# Reading an Interface One Substitution at a Time: a Minibinder Against a CcdB Family Protein

The target is a CcdB family protein from Paracoccus, possibly a single domain of it. The binder is a minibinder of 84 residues. Every structure and every outcome here comes from a prediction model; nothing has been measured at the bench, so whether any of these designs really binds is unknown.

Target sequence: MAQFDVYRLPDGRHLVDLQTDLVTVEASRITAPMVRPTSPLALTRLTPPVRLNDQDWVVIVPQLAAIPARNLRQRVGSLSDHADEIFRAIDILTHGF

Starting binder sequence: SGIDELKELAEEFKDDPELKKMIEDMIKFLENEAPKNTEALAAIVMKNIHKLLKEGPEMSPKKRKVYKSIFRAGLRFLLKGPNS

Predicted structure:
């Protein structure tokens, strides 16, 4: 379980794990959902486009959720090569209120 | 760092005891509790963003700045670690 790992939930949702690896004892991970680029949610600078397993997705940064670590079971890839784009969207979010 | 930003904010609000206490409580939490209880930190972060989304337009500018700063500092800690 590492930062930027992507999980597929039993209900079909995809979540990217955004939590730092610098804390070693955790019961939950802060995550954001991923959706296909055709989704109406893919409309802002807060929804960076990414590629995962030869498919296009967007990360919906404003929809942060804390998920029990035990519920993140099926790892399907990593977005670590998109870290800069995701952190840029997070910086926009944290300064946008 | 997010803690440094909160310390500056506490000085900015030194004449507002209620808001200053909120900021100082968060500083103490980030320094003392957050490294050993990231679940509690995540709860604080989620509470602050939900409050901002629901009530942000109706908040005073001072109160909104405090909630936003707490959210930003807490989220930086969760995403980049204690020294962010």
């Amino acid at each position: 379980m590492a930062q930027f790992d992507v999980y597929r939930l039993p209900d079909g949702r995809h979540l990217v794990d955004l939590q730092t690896d610098l804390v070693t004892v955790e019961a939950s991970r802060i995550t954001a959902p991923m959706v296909r680029p055709t989704s109406p949610l893919a409309l802002t600078r807060l929804t960076p486009p990414v590629r995962l397993n030869d498919q296009d997705w967007v990360v919906i940064v404003p929809q942060l959720a804390a998920i029990p670590a035990r519920n993140l079971r099926q790892r399907v890839g990593s977005l670590s090569d998109h870290a800069d784009e995701i952190f840029r969207a997070i910086d926009i979010l944290t300064h946008g209120f | 760092s997010g803690i440094d930003e909160l310390k500056e904010l506490a000085e900015e609000f030194k004449d507002d005891p209620e808001l200053k206490k909120m900021i100082e409580d968060m500083i103490k939490f980030l320094e003392n509790e957050a490294p050993k209880n990231t679940e509690a930190l995540a709860a604080i972060v989620m509470k602050n963003i939900h409050k901002l989304l629901k009530e942000g337009p109706e908040m005073s500018p001072k109160k909104r700045k405090v909630y936003k700063s707490i959210f930003r500092a807490g989220l930086r800690f969760l995403l980049k670690g204690p020294n962010s």

The site on the target combines several surfaces. Strand residues Ser28, Ile30, Ala65 and Ala66 lie alongside loop residues such as Leu18, Thr20, Val23, Ala27, Pro62 and Leu64. A helix contributes Phe87, Ile90, Leu93, Thr94 and His95, and the chain ends at Phe97. Much of this surface is apolar, with exposed backbone at its edges.

The binder meets it with helices 3 and 4. In the starting design, Ile49, Leu52, Leu53 and Phe71 all touch the target's Phe97, while Leu75, Leu78 and Leu79 cover Leu64, Ile30, Leu18 and Ile90. Each candidate below changes the running best, which at first is this starting design.

## 1. I49Y

Ile49 sits on the binder's helix 3, where its only contact is with the target's Phe97. What happens when this branched aliphatic side chain becomes a larger aromatic one with a hydroxyl?

The substitution is predicted to improve binding, and it is carried forward. Tyr49 now reaches Pro62, Leu64, Leu93 and Phe97, and its side chain hydrogen-bonds to the backbone of Pro62. Probably the ring's extra apolar surface and the polar hydroxyl both find partners here. Elsewhere, the binder's Arg64 gains a hydrogen bond to the backbone of Phe97.

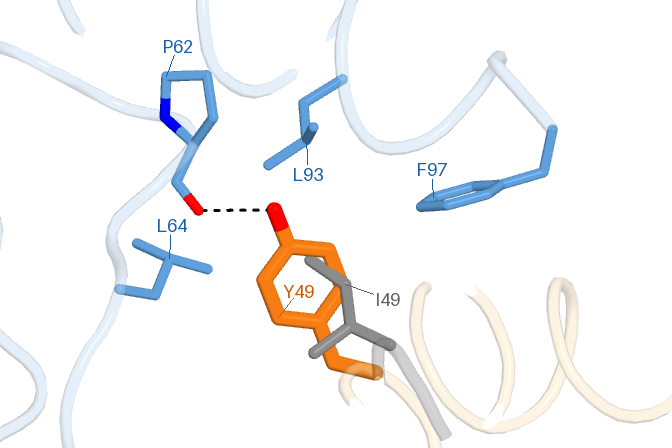
Close-up of I49Y, with the old side chain in gray, the new one in orange and target residues Pro62, Leu64, Leu93 and Phe97 in blue. The close-ups each come from a single predicted structure, whose polar contacts are dashed; the text goes by what most predictions agree on, which may be fewer bonds.

## 2. E39T

Glu39, on the binder's helix 3, lies against the target's Ala27. Does a shorter, uncharged threonine suit this spot?

E39T is predicted to be harmless, leaving the running best as it was. Thr39 gives up the contact with Ala27 and forms a hydrogen bond to Ser28 instead. One modest contact seems to replace another.

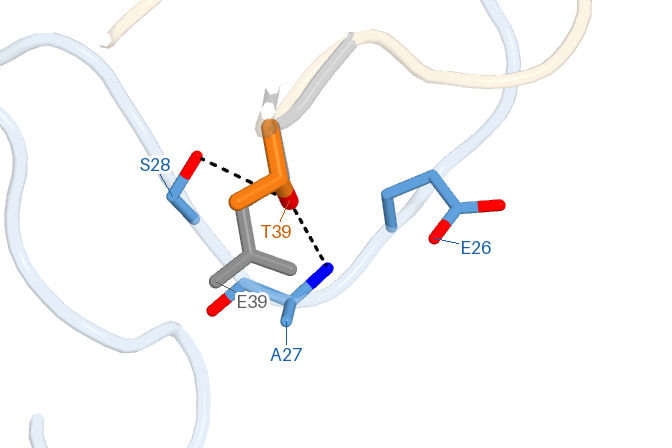
Close-up of E39T, with target residues Glu26, Ala27 and Ser28.

## 3. K63E

Lys63 is on the binder's helix 4 and has no steady contact with the target. Does reversing its charge matter?

Predicted binding is about the same, so Lys63 stays. Glu63 has no steady contact either. The binder's Arg72 loses a hydrogen bond to Thr94, with no clear effect on the outcome. A side chain this far from the target probably has little direct influence.

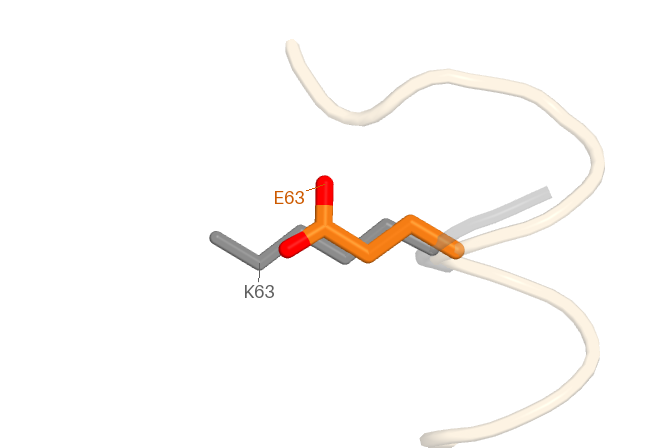
Close-up of K63E; no target residue is close enough to be drawn.

## 4. E33I

Glu33 belongs to the binder's helix 2, away from the target. Could an apolar isoleucine there change the outcome?

The model expects no real difference, and the running best is unchanged. Ile33 touches nothing on the target. Some hydrogen bonds shift at a distance: Arg64 loses the one to the backbone of Phe97, while Arg72 trades its bonds to Thr94 and His95 for one to the backbone of Thr94. The contacts do not show why these shifts cancel out.

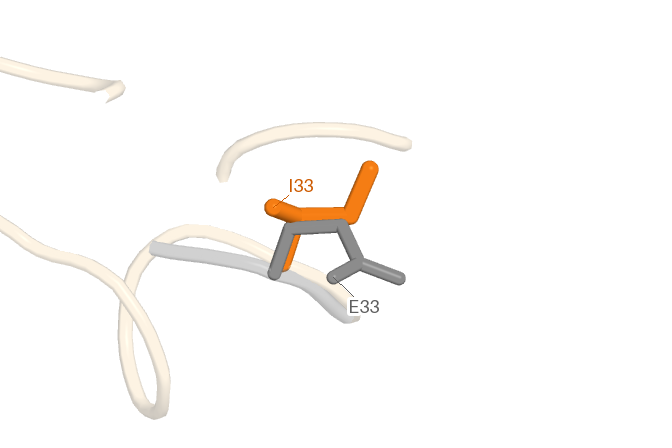
Close-up of E33I; no target residue is close enough to be drawn.

## 5. N32E

Asn32 is the neighbor of Glu33 on helix 2, and it too makes no steady contact with the target. What does adding a negative charge do?

N32E is predicted to be harmless and is not carried forward. Glu32 remains clear of the target and no other contact changes, which fits a position outside the interface.

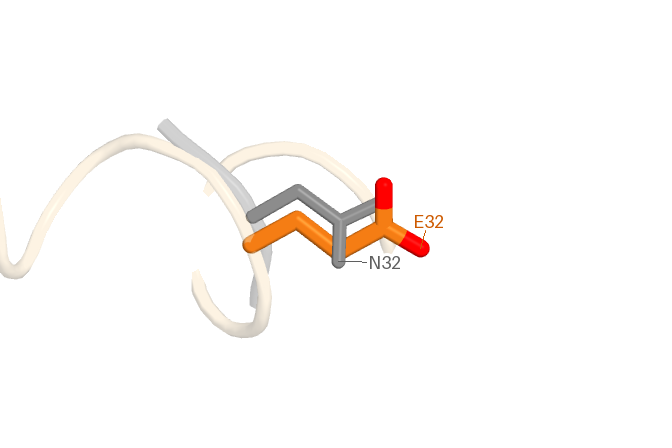
Close-up of N32E; no target residue is close enough to be drawn.

## 6. K62R

Lys62, near the start of the binder's helix 4, has no steady target contact. Does it matter which positively charged side chain sits here?

Apparently not: the substitution is predicted to be neutral, and Lys62 is kept. Arg62 finds no target partner, and it carries the same charge as the lysine it replaces.

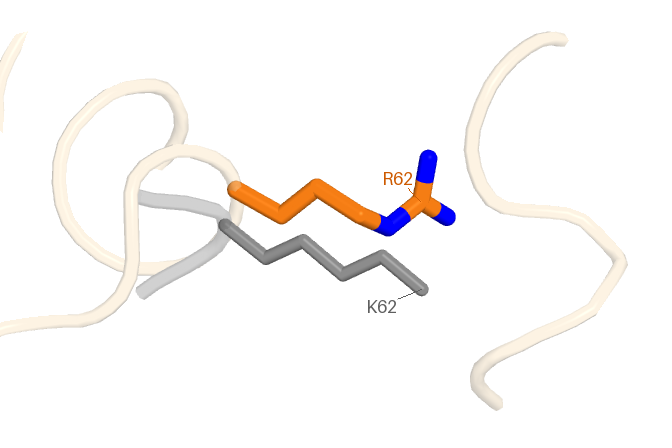
Close-up of K62R; no target residue is close enough to be drawn.

## 7. E39L

Back at position 39, Glu39 rests on the target's Ala27. Would an apolar leucine make more of that small apolar neighbor?

This one is predicted to be harmless, and the running best keeps Glu39. Leu39 still lies against Ala27 and gains no further partner. Alanine offers little surface, which may be why leucine brings no clear benefit. Arg72 again swaps its bonds to Thr94 and His95 for one to the backbone of Thr94.

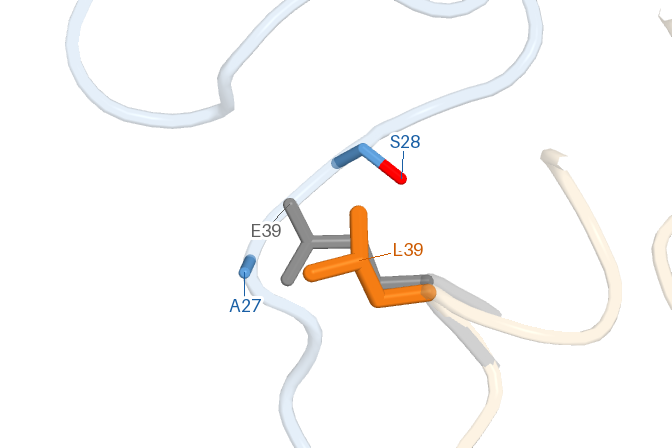
Close-up of E39L, with target residues Ala27 and Ser28.

## 8. L75F

Leu75 is in the middle of the binder's helix 4 and packs against the target's Leu64. Is a bulkier aromatic side chain better here?

L75F is predicted to impair binding, and Leu75 is retained. Phe75 actually touches more of the target: Ile30, Leu64, Ile90 and Thr94. But Leu79 loses its contact with Ile30, and Arg72 loses its hydrogen bond to Thr94. The larger ring may crowd its neighbors, so more contacts do not guarantee a better prediction.

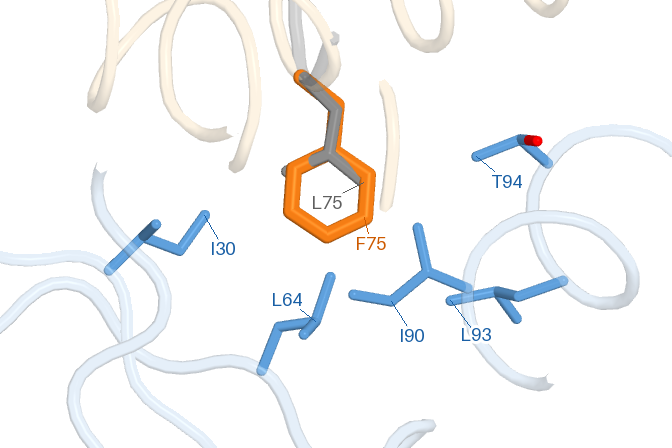
Close-up of L75F, with target residues Ile30, Leu64, Ile90, Leu93 and Thr94.

## 9. K80P

Lys80 is near the end of the binder's helix 4, lying along the target's Phe87. What if it becomes proline?

The substitution is predicted to be harmful, by a large margin, and it is dropped. Pro80 leaves Phe87 and touches Thr20, and the hydrogen bond from Arg64 to the backbone of Phe97 is lost. Proline has no backbone N–H to give to a helix, so it probably disturbs the end of helix 4.

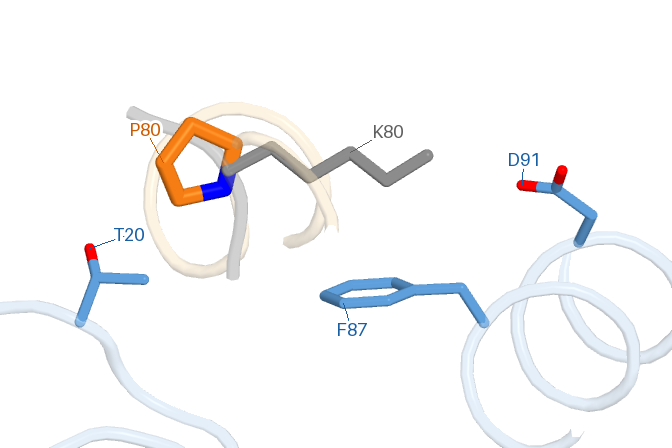
Close-up of K80P, with target residues Thr20, Phe87 and Asp91.

## 10. F71Y

Phe71, on the binder's helix 4, packs against the target's Leu64, Thr94 and Phe97. The substitution adds just one hydroxyl. How much can that matter?

A great deal, according to the model: F71Y is predicted to be strongly harmful, and Phe71 stays. Tyr71 keeps only Thr94, and the binder's Tyr49 loses its contact with Leu64. The likely reason is that a polar hydroxyl fits poorly among apolar side chains.

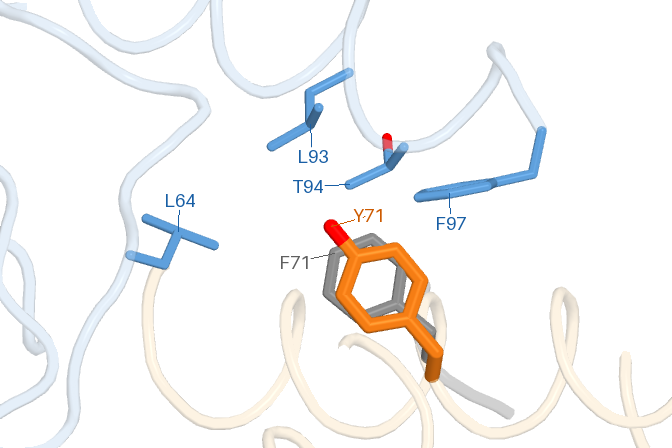
Close-up of F71Y, with target residues Leu64, Leu93, Thr94 and Phe97.

## 11. L53I

Leu53, on the binder's helix 3, touches the target's Phe97. Does the shape of this aliphatic side chain matter?

Little changes in the prediction, so the substitution counts as harmless and is set aside. Ile53 makes only slight contact with Phe97, and Arg64 loses its hydrogen bond to that residue's backbone. Other binder residues still cover Phe97, which may soften the loss.

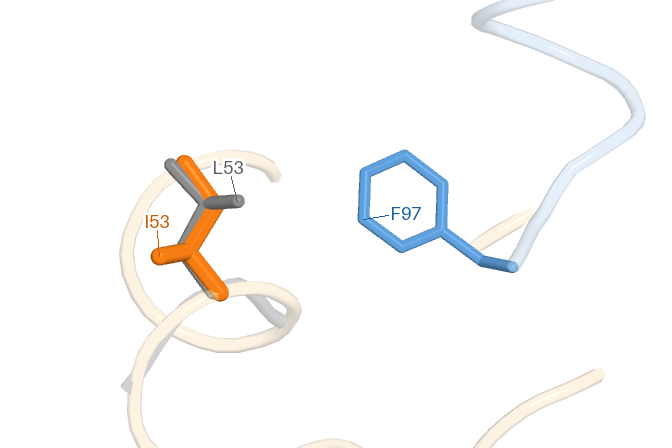
Close-up of L53I, with target residue Phe97.

## 12. L79G

Leu79, on the binder's helix 4, packs against the target's Leu18, Ile30 and Ile90, while its backbone hydrogen-bonds to Gln3. What remains when the side chain is removed?

L79G is predicted to impair binding, and Leu79 is kept. Gly79 retains the backbone bond to Gln3 but loses all three apolar contacts. Bonds made by Arg64 and Arg72 disappear as well. Lost apolar packing is the simplest explanation, although glycine also makes a helix more flexible.

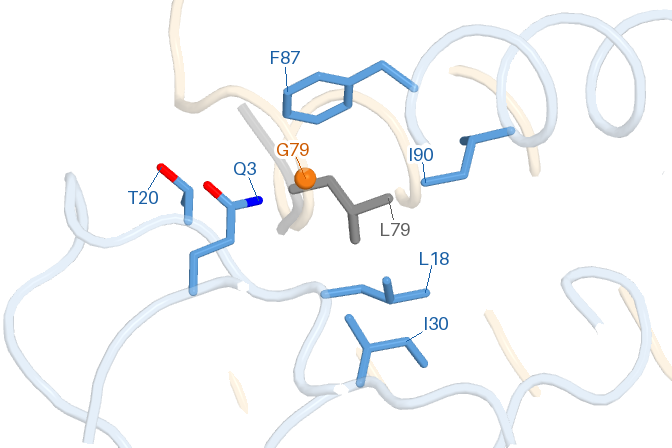
Close-up of L79G, with target residues Gln3, Leu18, Thr20, Ile30, Phe87 and Ile90.

## 13. K68A

Lys68, on the binder's helix 4, lies against the target's Phe97. Is its long, charged side chain worth keeping, or will a small apolar one do?

The substitution is predicted to be helpful, and K68A joins I49Y in the running best. Ala68 still touches Phe97. Leu53 no longer packs there, and Arg72 now bonds to the backbone of Thr94 instead of to Thr94 and His95 side chains. The contact changes do not clearly explain the gain; perhaps a small apolar residue simply suits the aromatic ring better than a charged one.

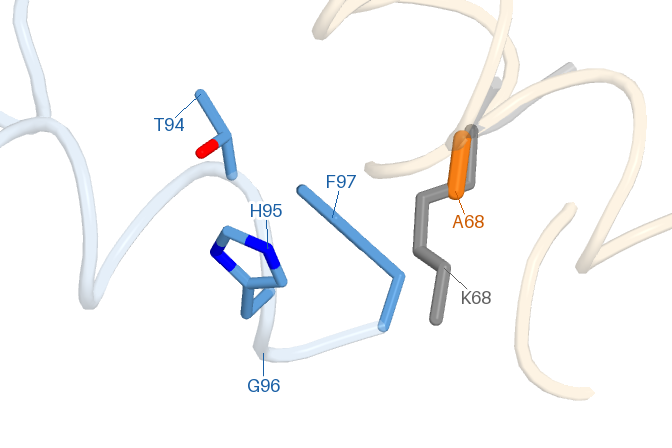
Close-up of K68A, with target residues Thr94, His95, Gly96 and Phe97.

## 14. P82R

Pro82 sits in the loop after the binder's helix 4 and touches the target's Val23. Can a long, charged arginine take its place?

It can, without visible cost: P82R is predicted to be harmless, though it earns no place in the running best. Arg82 makes no steady target contact. The touch on Val23 seems to matter little, perhaps because Thr38 and Phe77 also reach that residue.

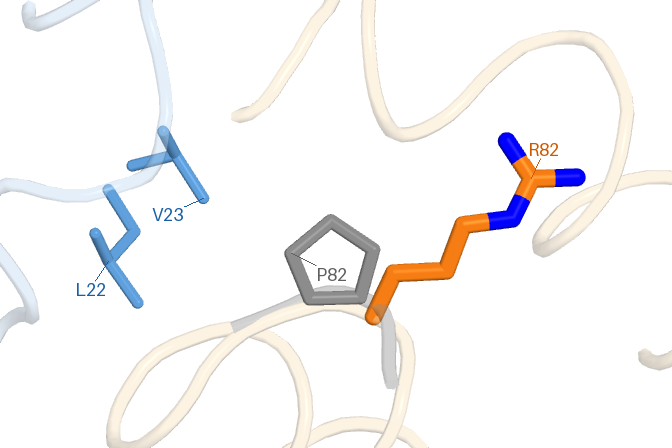
Close-up of P82R, with target residues Leu22 and Val23.

## 15. E39L

The same substitution returns, now with Ala68 in the background. Glu39 still packs against the target's Ala27. Does the new setting alter the result?

No: E39L is again predicted to be harmless, and Glu39 remains. Leu39 only grazes Ala27 and Ser28. Glutamate, threonine and leucine all perform alike here, so this edge of the site appears tolerant.

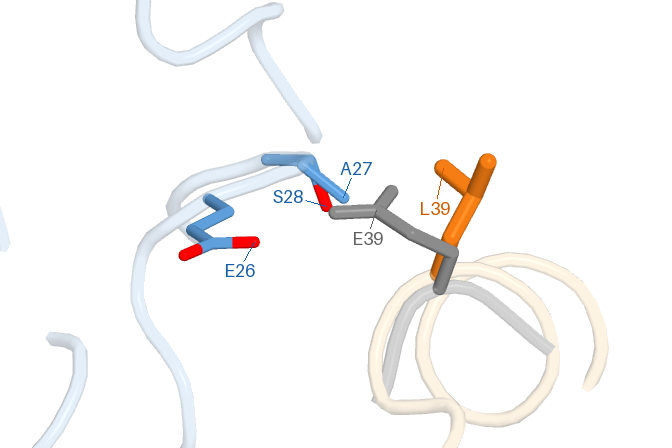
Close-up of E39L, with target residues Glu26, Ala27 and Ser28.

## 16. L79R

Leu79 packs against the target's Leu18, Ile30 and Ile90, with its backbone bonded to Gln3. Glycine has been tried here; what about a long, positively charged side chain?

L79R is predicted to be harmless, and the running best holds. Arg79 keeps the backbone bond and the contact with Ile90, adds Phe87, and forms a salt bridge with Asp91. These new partners probably make up for losing Leu18 and Ile30.

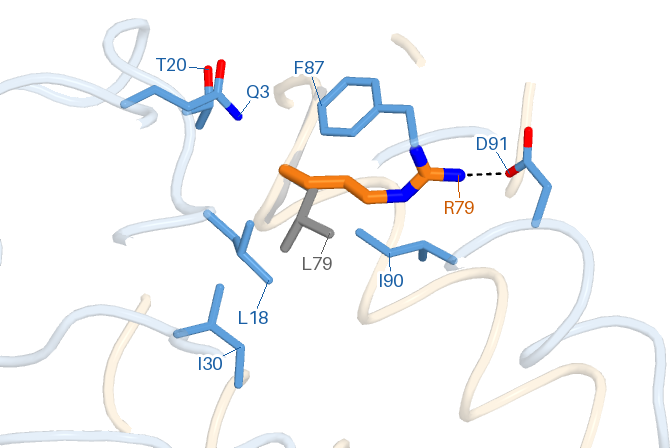
Close-up of L79R, with target residues Gln3, Leu18, Thr20, Ile30, Phe87, Ile90 and Asp91.

## 17. L53Q

In the running best, Leu53 has only a faint contact with the target's Phe97. Does a polar glutamine change anything?

Predicted binding stays about level, and Leu53 is kept. Gln53 makes an equally faint contact, now with Pro62. With so little touching the target either way, polarity seems to count for little.

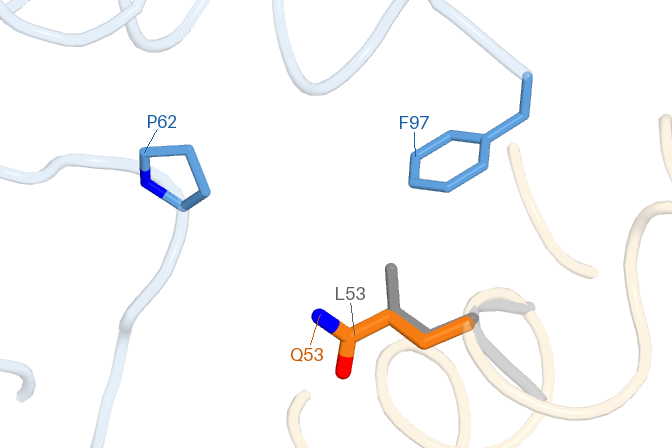
Close-up of L53Q, with target residues Pro62 and Phe97.

## 18. L52K

Leu52, next door on the binder's helix 3, packs against the target's Phe97. Can a charged lysine stand in for it?

L52K is predicted to be harmful, and it is rejected. Lys52 has no steady target contact, and Tyr49 loses its hold on Leu64. Leu53 moves onto Phe97, evidently without making up the difference. A charged side chain is probably a poor match for an aromatic partner.

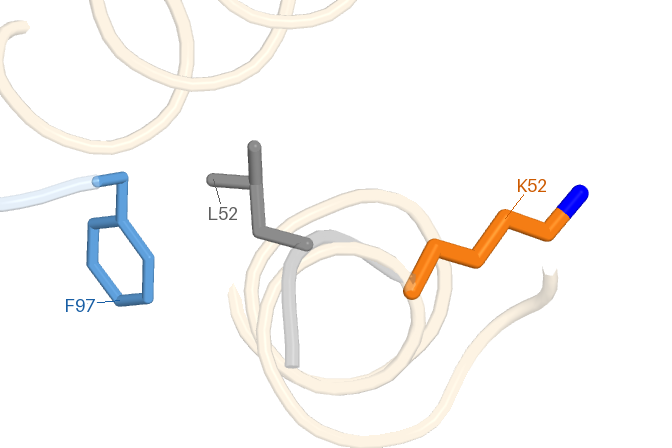
Close-up of L52K, with target residue Phe97.

## The final design

The overall best is the starting design with I49Y and K68A. It is predicted to be far better than the start, and the model is confident in its interface.

Final binder sequence: SGIDELKELAEEFKDDPELKKMIEDMIKFLENEAPKNTEALAAIVMKNYHKLLKEGPEMSPKKRKVYASIFRAGLRFLLKGPNS

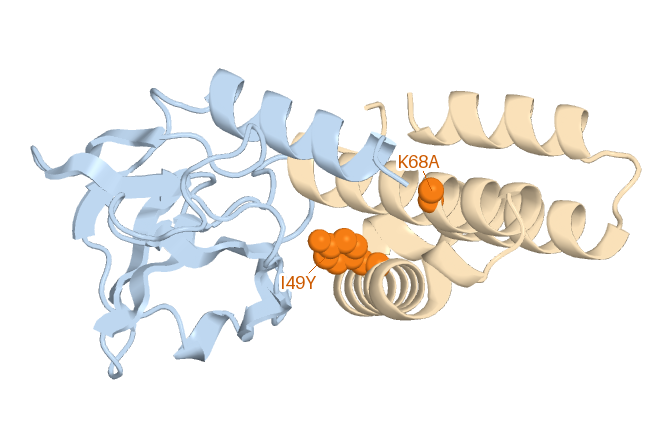
The whole final complex, with the target in pale blue, the binder in pale orange and the side chains that differ from the start as orange spheres.

## What this target wants from a binder

The predictions favor an apolar surface on helices 3 and 4, built around the target's Phe97 and Leu64. Position 49 favors tyrosine over isoleucine, since its ring spans several apolar residues while its hydroxyl meets backbone. Position 71 favors phenylalanine, and even one added hydroxyl is costly there. Position 52 favors leucine over lysine. Position 75 also favors leucine, as a larger ring reaches more of the target yet does worse. Position 68, beside Phe97, favors small alanine over lysine, though the reason is less clear.

Position 79 needs a side chain with reach: leucine and arginine perform alike, while glycine does worse. At position 80, lysine is far better than proline, which is best avoided within these helices.

Positions 39, 53 and 82 tolerate the changes tried, as do 32, 33, 62 and 63, which lie away from the target. Arg72's hydrogen bonds shift in helpful, harmless and harmful candidates alike, so they are a poor guide on their own. Arg72, Arg64 and Leu78 all contact the target but were never varied, so their importance remains untested.